Editing a minibinder against a response regulatory domain

The target is a response regulatory domain-containing protein from Hyphomicrobiales, possibly one domain of it: MRVLILEDEPIIAIDLEDIVTSGHADVECVLAASIAGARRHIEDGVDFALLDINIGHDRNRSYGIAADLMERATPFCFVSSADGSVPTAFANVPFVSKPFRPAQILNALPPAA

The starting binder has 69 residues: SLSEEELESLRRRLVRYLVDEMGVEDPDDPDAEKYIREFLRRFGYSERNIEKQVEKFKAAMRELIKARQ

Predicted structure:
């Protein structure tokens, strides 16, 4: 299983990678710090994603990535400190608030078996 | 503290993230150094040991930057 982690803070990105790999045998994480990086990984193929909403200094939101994943029927979860409501198109997408506990991330992943 | 193998793995992963995903082009980038120090503090390294390790991270970053160009 290949999991995309879109997060622009290195400590959080590595933390998420450690959590995901601790919960799933044979998982491969691909990390992205930008929308462009995330899109390249999606084109290569991913099975699940953890998405921060606000990426970088500019108001780059990951909603375009989320829409791409929905079009591909790829499941994903938001992991973000962003307040307020997400667009209605994503109202049923799981959301984990920062700061998070490992269990919250593991519970958002597909079952290992 | 981390074993030598665990520290090497962490170094490789962080350096790859900084270069490949954040686009760091200068191994002496002060923001990159800040992230390296922050990582080492998280694993309980003293400031003295951090100074020793930072140069290893920068050397690894220098090699990766060179390999990508």
């Amino acid at each position: 299983m290949r999991v995309l982690i879109l997060e622009d803070e290195p400590i959080i990105a590595i933390d998420l990678e450690d959590i995901v790999t601790s919960g799933h045998a044979d998982v491969e994480c691909v990390l992205a710090a930008s929308i462009a990086g995330a899109r390249r990984h999606i084109e290569d193929g991913v099975d699940f994603a953890l998405l921060d909403i606000n990426i970088g200094h500019d108001r780059n939101r990951s909603y375009g990535i989320a829409a791409d994943l929905m079009e591909r029927a790829t499941p994903f979860c938001f992991v973000s400190s962003a307040d307020g409501s997400v667009p209605t198109a994503f109202a049923n997408v799981p959301f984990v608030s920062k700061p998070f506990r490992p269990a919250q991330i593991l519970n958002a992943l597909p079952p290992a078996a | 503290s981390l074993s030598e193998e665990e520290l090497e793995s962490l170094r490789r992963r962080l350096v790859r993230y900084l270069v490949d995903e954040m686009g760091v082009e200068d191994p002496d980038d002060p923001d990159a150094e800040k992230y390296i120090r922050e990582f080492l503090r998280r694993f309980g390294y003293s400031e003295r040991n951090i100074e020793k390790q930072v140069e290893k991270f920068k050397a690894a970053m220098r090699e990766l930057i060179k390999a990508r160009q």

The site includes a helical stretch of the target, with nonpolar Pro10, Ile11, Ala13 and Ile14 beside acidic Asp15, Glu17 and Asp18. Nearby lie Glu7, Leu31 and Ala32 on strands, Asp8 and Ala33 in loops, and His41 on another helix. The binder meets this surface with its first two helices.

Every structure here is a model, and every binding outcome is computed from such models rather than measured. Each design edits the best binder so far, called the parent, and is compared with it.

Q: What does p.Phe39Leu do in the binder's second helix?

A: Predicted affinity increases greatly, and this design becomes the parent. Phe39 rests against the target's Ile11 and Ile14, whereas leucine keeps only Ile11. Binder Arg13 also loses contact with Ile14. Lost contacts do not explain a gain, though the smaller side chain may let the helices seat more comfortably.

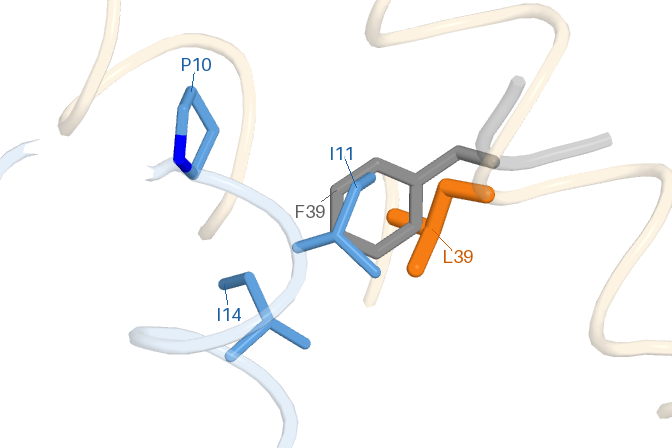
Close-up of p.Phe39Leu by Pro10, Ile11 and Ile14, with the old side chain gray, the new one orange and target residues blue. Throughout, dashed lines are the polar contacts of just the one model drawn; some don't hold up in repeat predictions, and the text doesn't count them.

Q: How does p.Glu21Tyr fare in the first helix?

A: It underperforms badly in silico. Glu21 lies against the target's Leu31 and Ala32 and hydrogen-bonds to its His41. With tyrosine there is no reliable pose to inspect, but the ring probably cannot reproduce that polar contact.

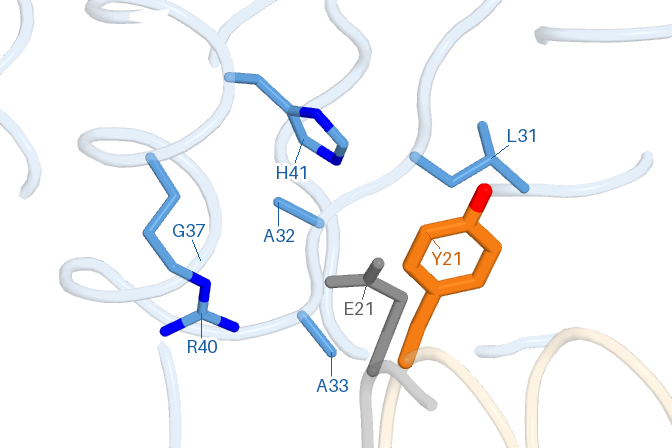
p.Glu21Tyr beside target Leu31, Ala32 and His41.

Q: And p.Glu21Met?

A: This too is expected to be a much weaker binder, with no dependable pose. Methionine is flexible and could in principle cover the target's Leu31 and Ala32, but it lacks the carboxylate that engages His41.

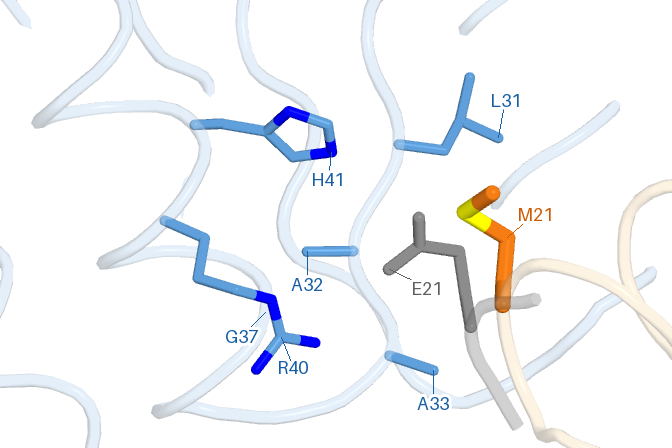
p.Glu21Met near target Leu31, Ala32 and His41.

Q: What happens with p.Arg13Ala?

A: The calculation strongly disfavors it. Arg13, in the first helix, forms salt bridges with the target's Glu17 and Asp18. Alanine has neither the reach nor the charge, which likely explains why the model finds no convincing placement.

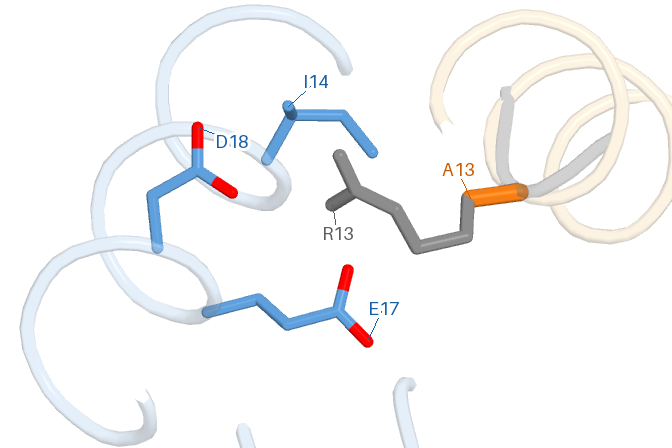
p.Arg13Ala laid onto the parent's pose, with target Ile14, Glu17 and Asp18.

Q: What about p.Tyr17Met with p.Arg42Ala?

A: Predicted affinity decreases sharply. In the parent, Tyr17 covers the target's Pro10, Ala13, Leu31 and Ala33 and hydrogen-bonds to its Glu7 backbone, while Arg42 in the second helix pairs with target Asp15. The new pose is uncertain, and losing either the ring or the charge could be responsible.

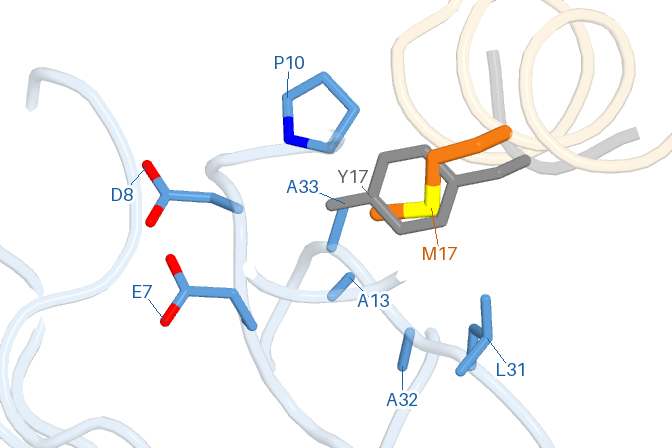
p.Tyr17Met among target Glu7, Pro10, Ala13, Leu31 and Ala33.

Q: How does p.Arg13Tyr combine with p.Glu21Trp?

A: The pair falls far short of the parent in silico and yields no trustworthy pose. Aromatic rings replace the charged groups that engage the target's Glu17, Asp18 and His41. Both positions have already proved sensitive, so the blame cannot be divided.

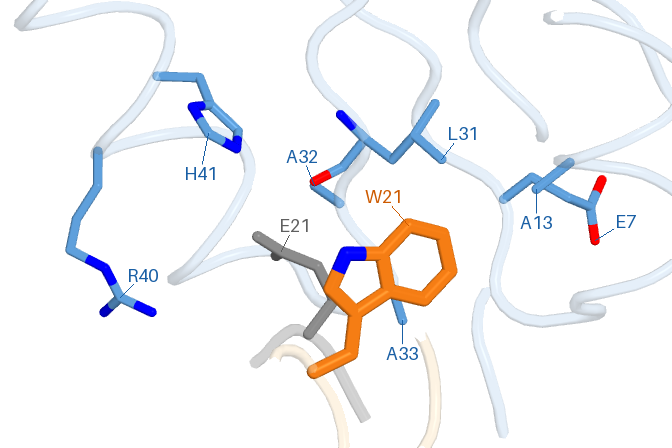
p.Glu21Trp beside target Leu31, Ala32 and His41.

Q: What follows from p.Leu39Trp and p.Arg42Lys?

A: A much weaker binder is expected. Trp39 still touches the target's Ile11, and Lys42 lies against Ile11 without arginine's salt bridge to Asp15. Binder Leu14 gains contact with target Ile14, and binder Arg13 hydrogen-bonds to that residue's backbone, but Glu21 loses its bond to target His41. The bulky ring may shift the binder, though neither edit is isolated.

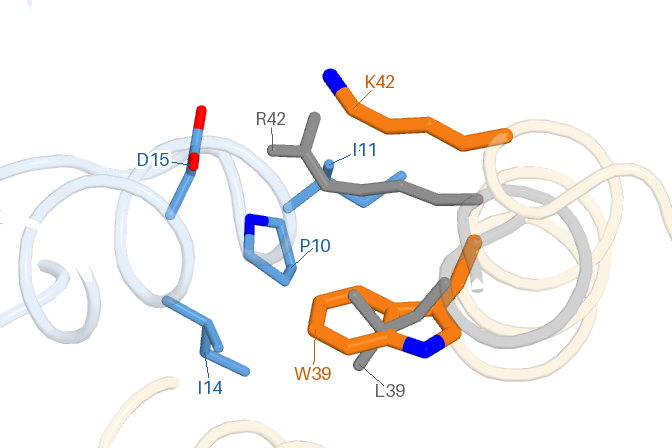
p.Leu39Trp and p.Arg42Lys by target Ile11, Ile14 and Asp15.

Q: Where do p.Leu14Lys and p.Leu39Ala lead?

A: Predicted affinity drops steeply, and the pose becomes unreliable. In the parent, first-helix Leu14 grazes the target's Pro10 and Ile14, and Leu39 covers its Ile11. Placing a charge by this nonpolar patch could be costly, as could uncovering it.

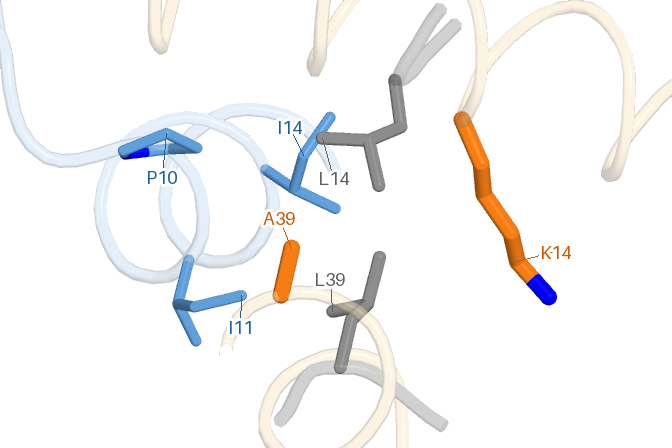
p.Leu14Lys and p.Leu39Ala laid onto the parent's pose, with target Pro10, Ile11 and Ile14.

Q: What is the effect of p.Met22Glu with p.Tyr35Glu?

A: The design is heavily disfavored by the calculation, which settles on no clear pose. Met22 and Tyr35 approach the target's Pro10 from different helices. Glutamates plausibly make poor cover for proline, and they add negative charge near an already acidic surface.

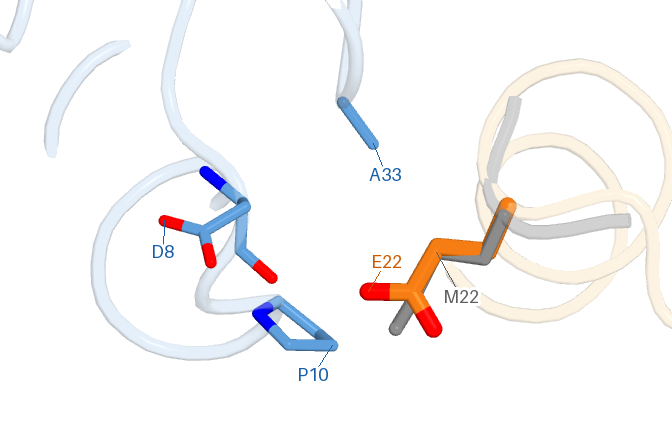
p.Met22Glu near target Asp8, Pro10 and Ala33.

Q: How about p.Met22Gln with p.Glu38Gln?

A: Predicted affinity is essentially unchanged, so the parent stays. Gln22 trades contact with the target's Pro10 for Ala33 and a hydrogen bond to the Asp8 backbone, which binder Tyr17 now also engages. In the second helix, Gln38 only brushes the target Ile11 that Glu38 leans on. Gains and losses may cancel.

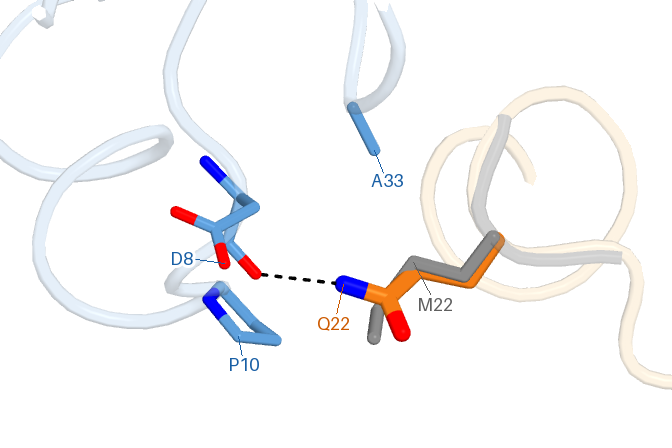
p.Met22Gln near target Asp8, Pro10 and Ala33.

Q: What does p.Glu21Gln change?

A: It underperforms by a wide margin in silico. Glutamine keeps the packing against the target's Leu31 and Ala32 but loses the hydrogen bond to His41. Because the two side chains have nearly the same shape, this points to the carboxylate as the feature that matters, consistent with the other replacements here.

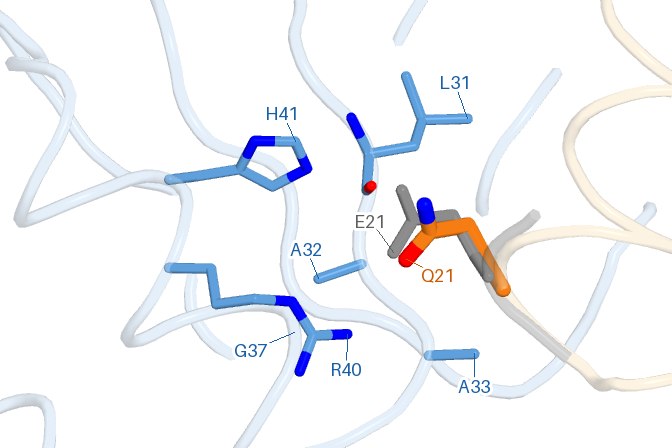
p.Glu21Gln beside target Leu31, Ala32 and His41.

Q: How does p.Leu14Trp fare?

A: The calculation disfavors it strongly and offers no credible pose. Leucine makes only glancing contact with the target's Pro10 and Ile14, but that need not mean there is spare room. Tryptophan may simply be too large.

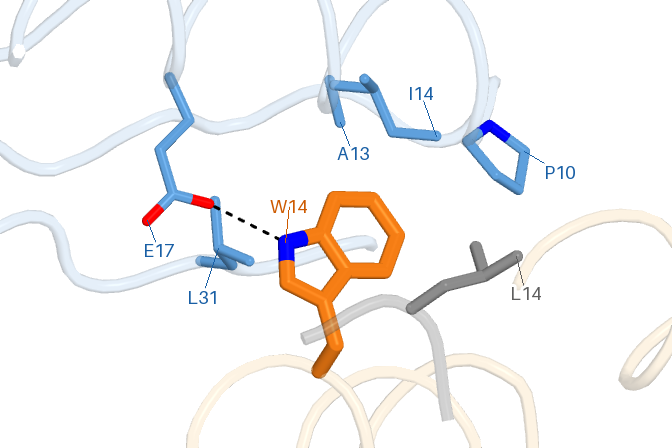
p.Leu14Trp near target Pro10, Ala13 and Ile14.

Q: What comes of p.Tyr35Trp with p.Phe43Arg?

A: This design outperforms the parent in silico and replaces it. Trp35 sits on the target's Pro10, as tyrosine does. Further along the second helix, Phe43 hardly reaches target Asp18, whereas Arg43 forms salt bridges with Asp15 and Asp18. Charge pairing is an appealing explanation, but the larger ring may also contribute.

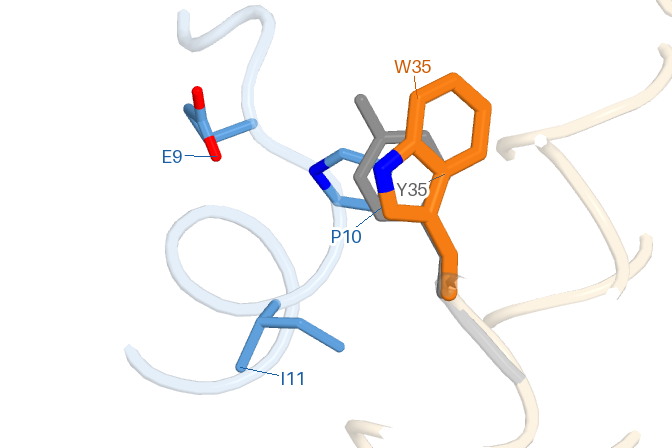
p.Tyr35Trp by target Glu9, Pro10 and Ile11.

Q: What happens with p.Tyr17Phe and p.Ala60Gly?

A: The design performs on par with the parent in silico and is not kept. Phe17 retains the contacts with target Pro10, Ala13, Leu31 and Ala33, but has no hydroxyl for the Glu7 backbone. Position 60, in the third helix, makes no lasting target contact with either residue.

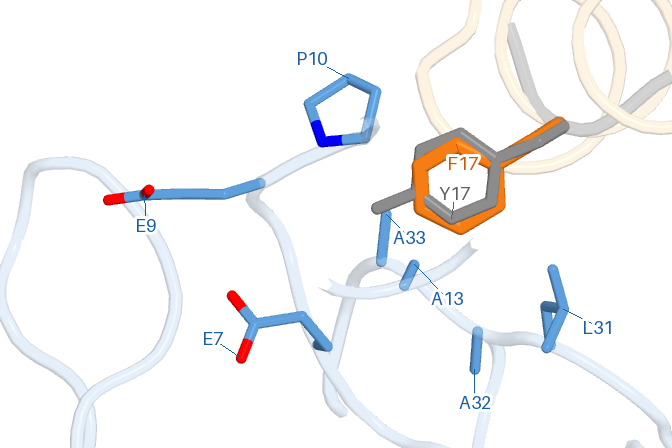
p.Tyr17Phe among target Glu7, Pro10, Ala13, Leu31 and Ala33.

Q: And p.Glu38Asn together with p.Arg43Leu?

A: Predicted affinity decreases greatly. Leu43 gives up the salt bridges to the target's Asp15 and Asp18, and the shorter Asn38 only skims its Ile11. Binder Arg13 also stops packing against target Glu17. The missing charge is a likely cause, although the edits are not separated.

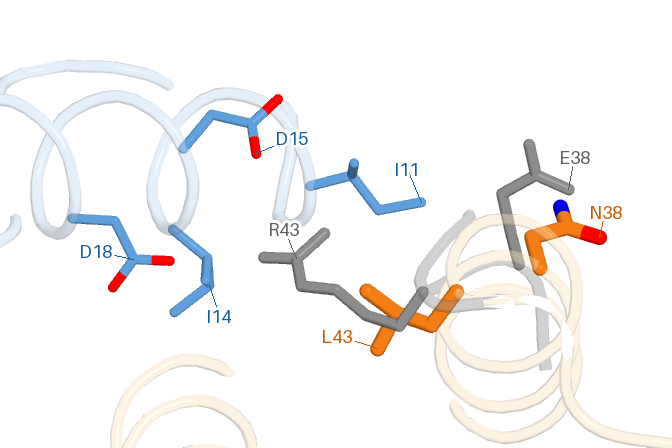
p.Arg43Leu and p.Glu38Asn by target Ile11, Asp15 and Asp18.

Q: What does p.Tyr17Phe do alone?

A: The calculation shows no clear preference, and the parent stands. Again the ring keeps its nonpolar contacts while the hydrogen bond to the target's Glu7 backbone disappears. The hydroxyl therefore appears dispensable.

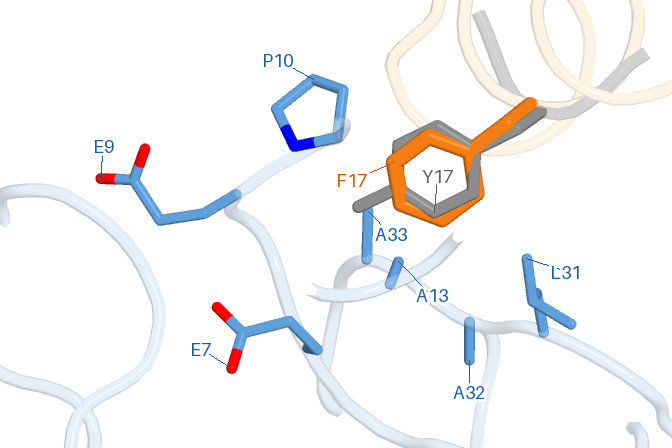
p.Tyr17Phe with target Glu7, Pro10, Ala13, Leu31 and Ala33.

Q: How does p.Leu14Met compare?

A: It is expected to bind about as well as the parent, and is not carried forward. Methionine rests on the target's Pro10, where leucine just grazes Pro10 and Ile14. A flexible nonpolar chain of similar size seems to fit where tryptophan does not.

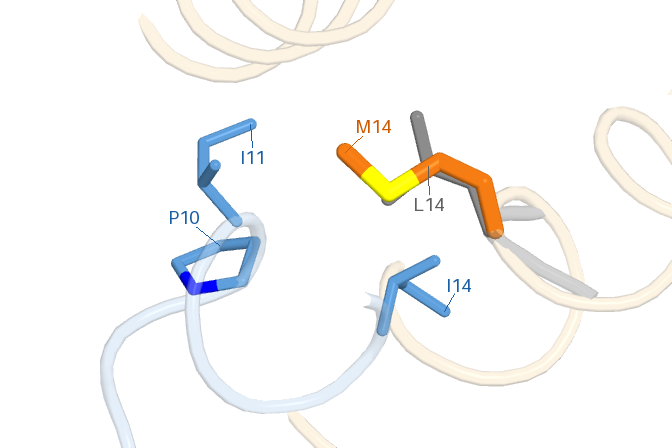
p.Leu14Met near target Pro10, Ile11 and Ile14.

Q: What does the reversion p.Leu39Phe do?

A: Predicted affinity decreases, and leucine stays. Phenylalanine keeps the target's Ile11 and regains Ile14, and binder Trp35 now touches Ile11 too. As in the first comparison at this position, more contacts do not make a better design, and the contacts alone do not say why.

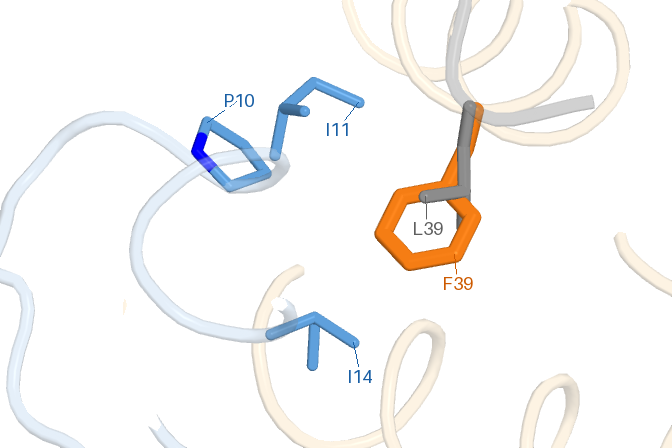
p.Leu39Phe by target Pro10, Ile11 and Ile14.

The best design carries p.Tyr35Trp, p.Phe39Leu and p.Phe43Arg. It has a confidently modeled interface and is expected to be a much stronger binder than the starting design: SLSEEELESLRRRLVRYLVDEMGVEDPDDPDAEKWIRELLRRRGYSERNIEKQVEKFKAAMRELIKARQ

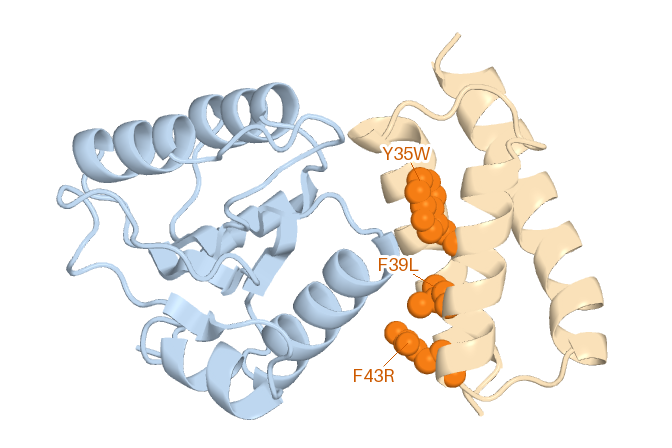
The final complex, with the target pale blue, the binder pale orange and side chains changed from the start as orange spheres.

For this target, the predictions favor nonpolar cover with well-placed charges around it. An aromatic ring at binder position 17, tyrosine or phenylalanine, spans the target's Pro10, Ala13, Leu31 and Ala33. Binder Leu18, Met22 and Trp35 gather around Pro10, while Glu38, Leu39 and Arg42 cover target Ile11. Leucine is preferred to phenylalanine at position 39, and leucine or methionine suits position 14.

Among the charges, the calculations favor binder Arg13 facing the target's Glu17 and Asp18, and binder Glu21 facing its His41, where even glutamine is a poor substitute. Arg43 facing target Asp15 and Asp18 is supported too, though only through paired edits.

The predictions argue against removing those charges, placing tryptophan at position 14, or introducing glutamates at 22 and 35 together. They also suggest choosing a side chain for its fit, since a larger one that touches more of this target can still be disfavored.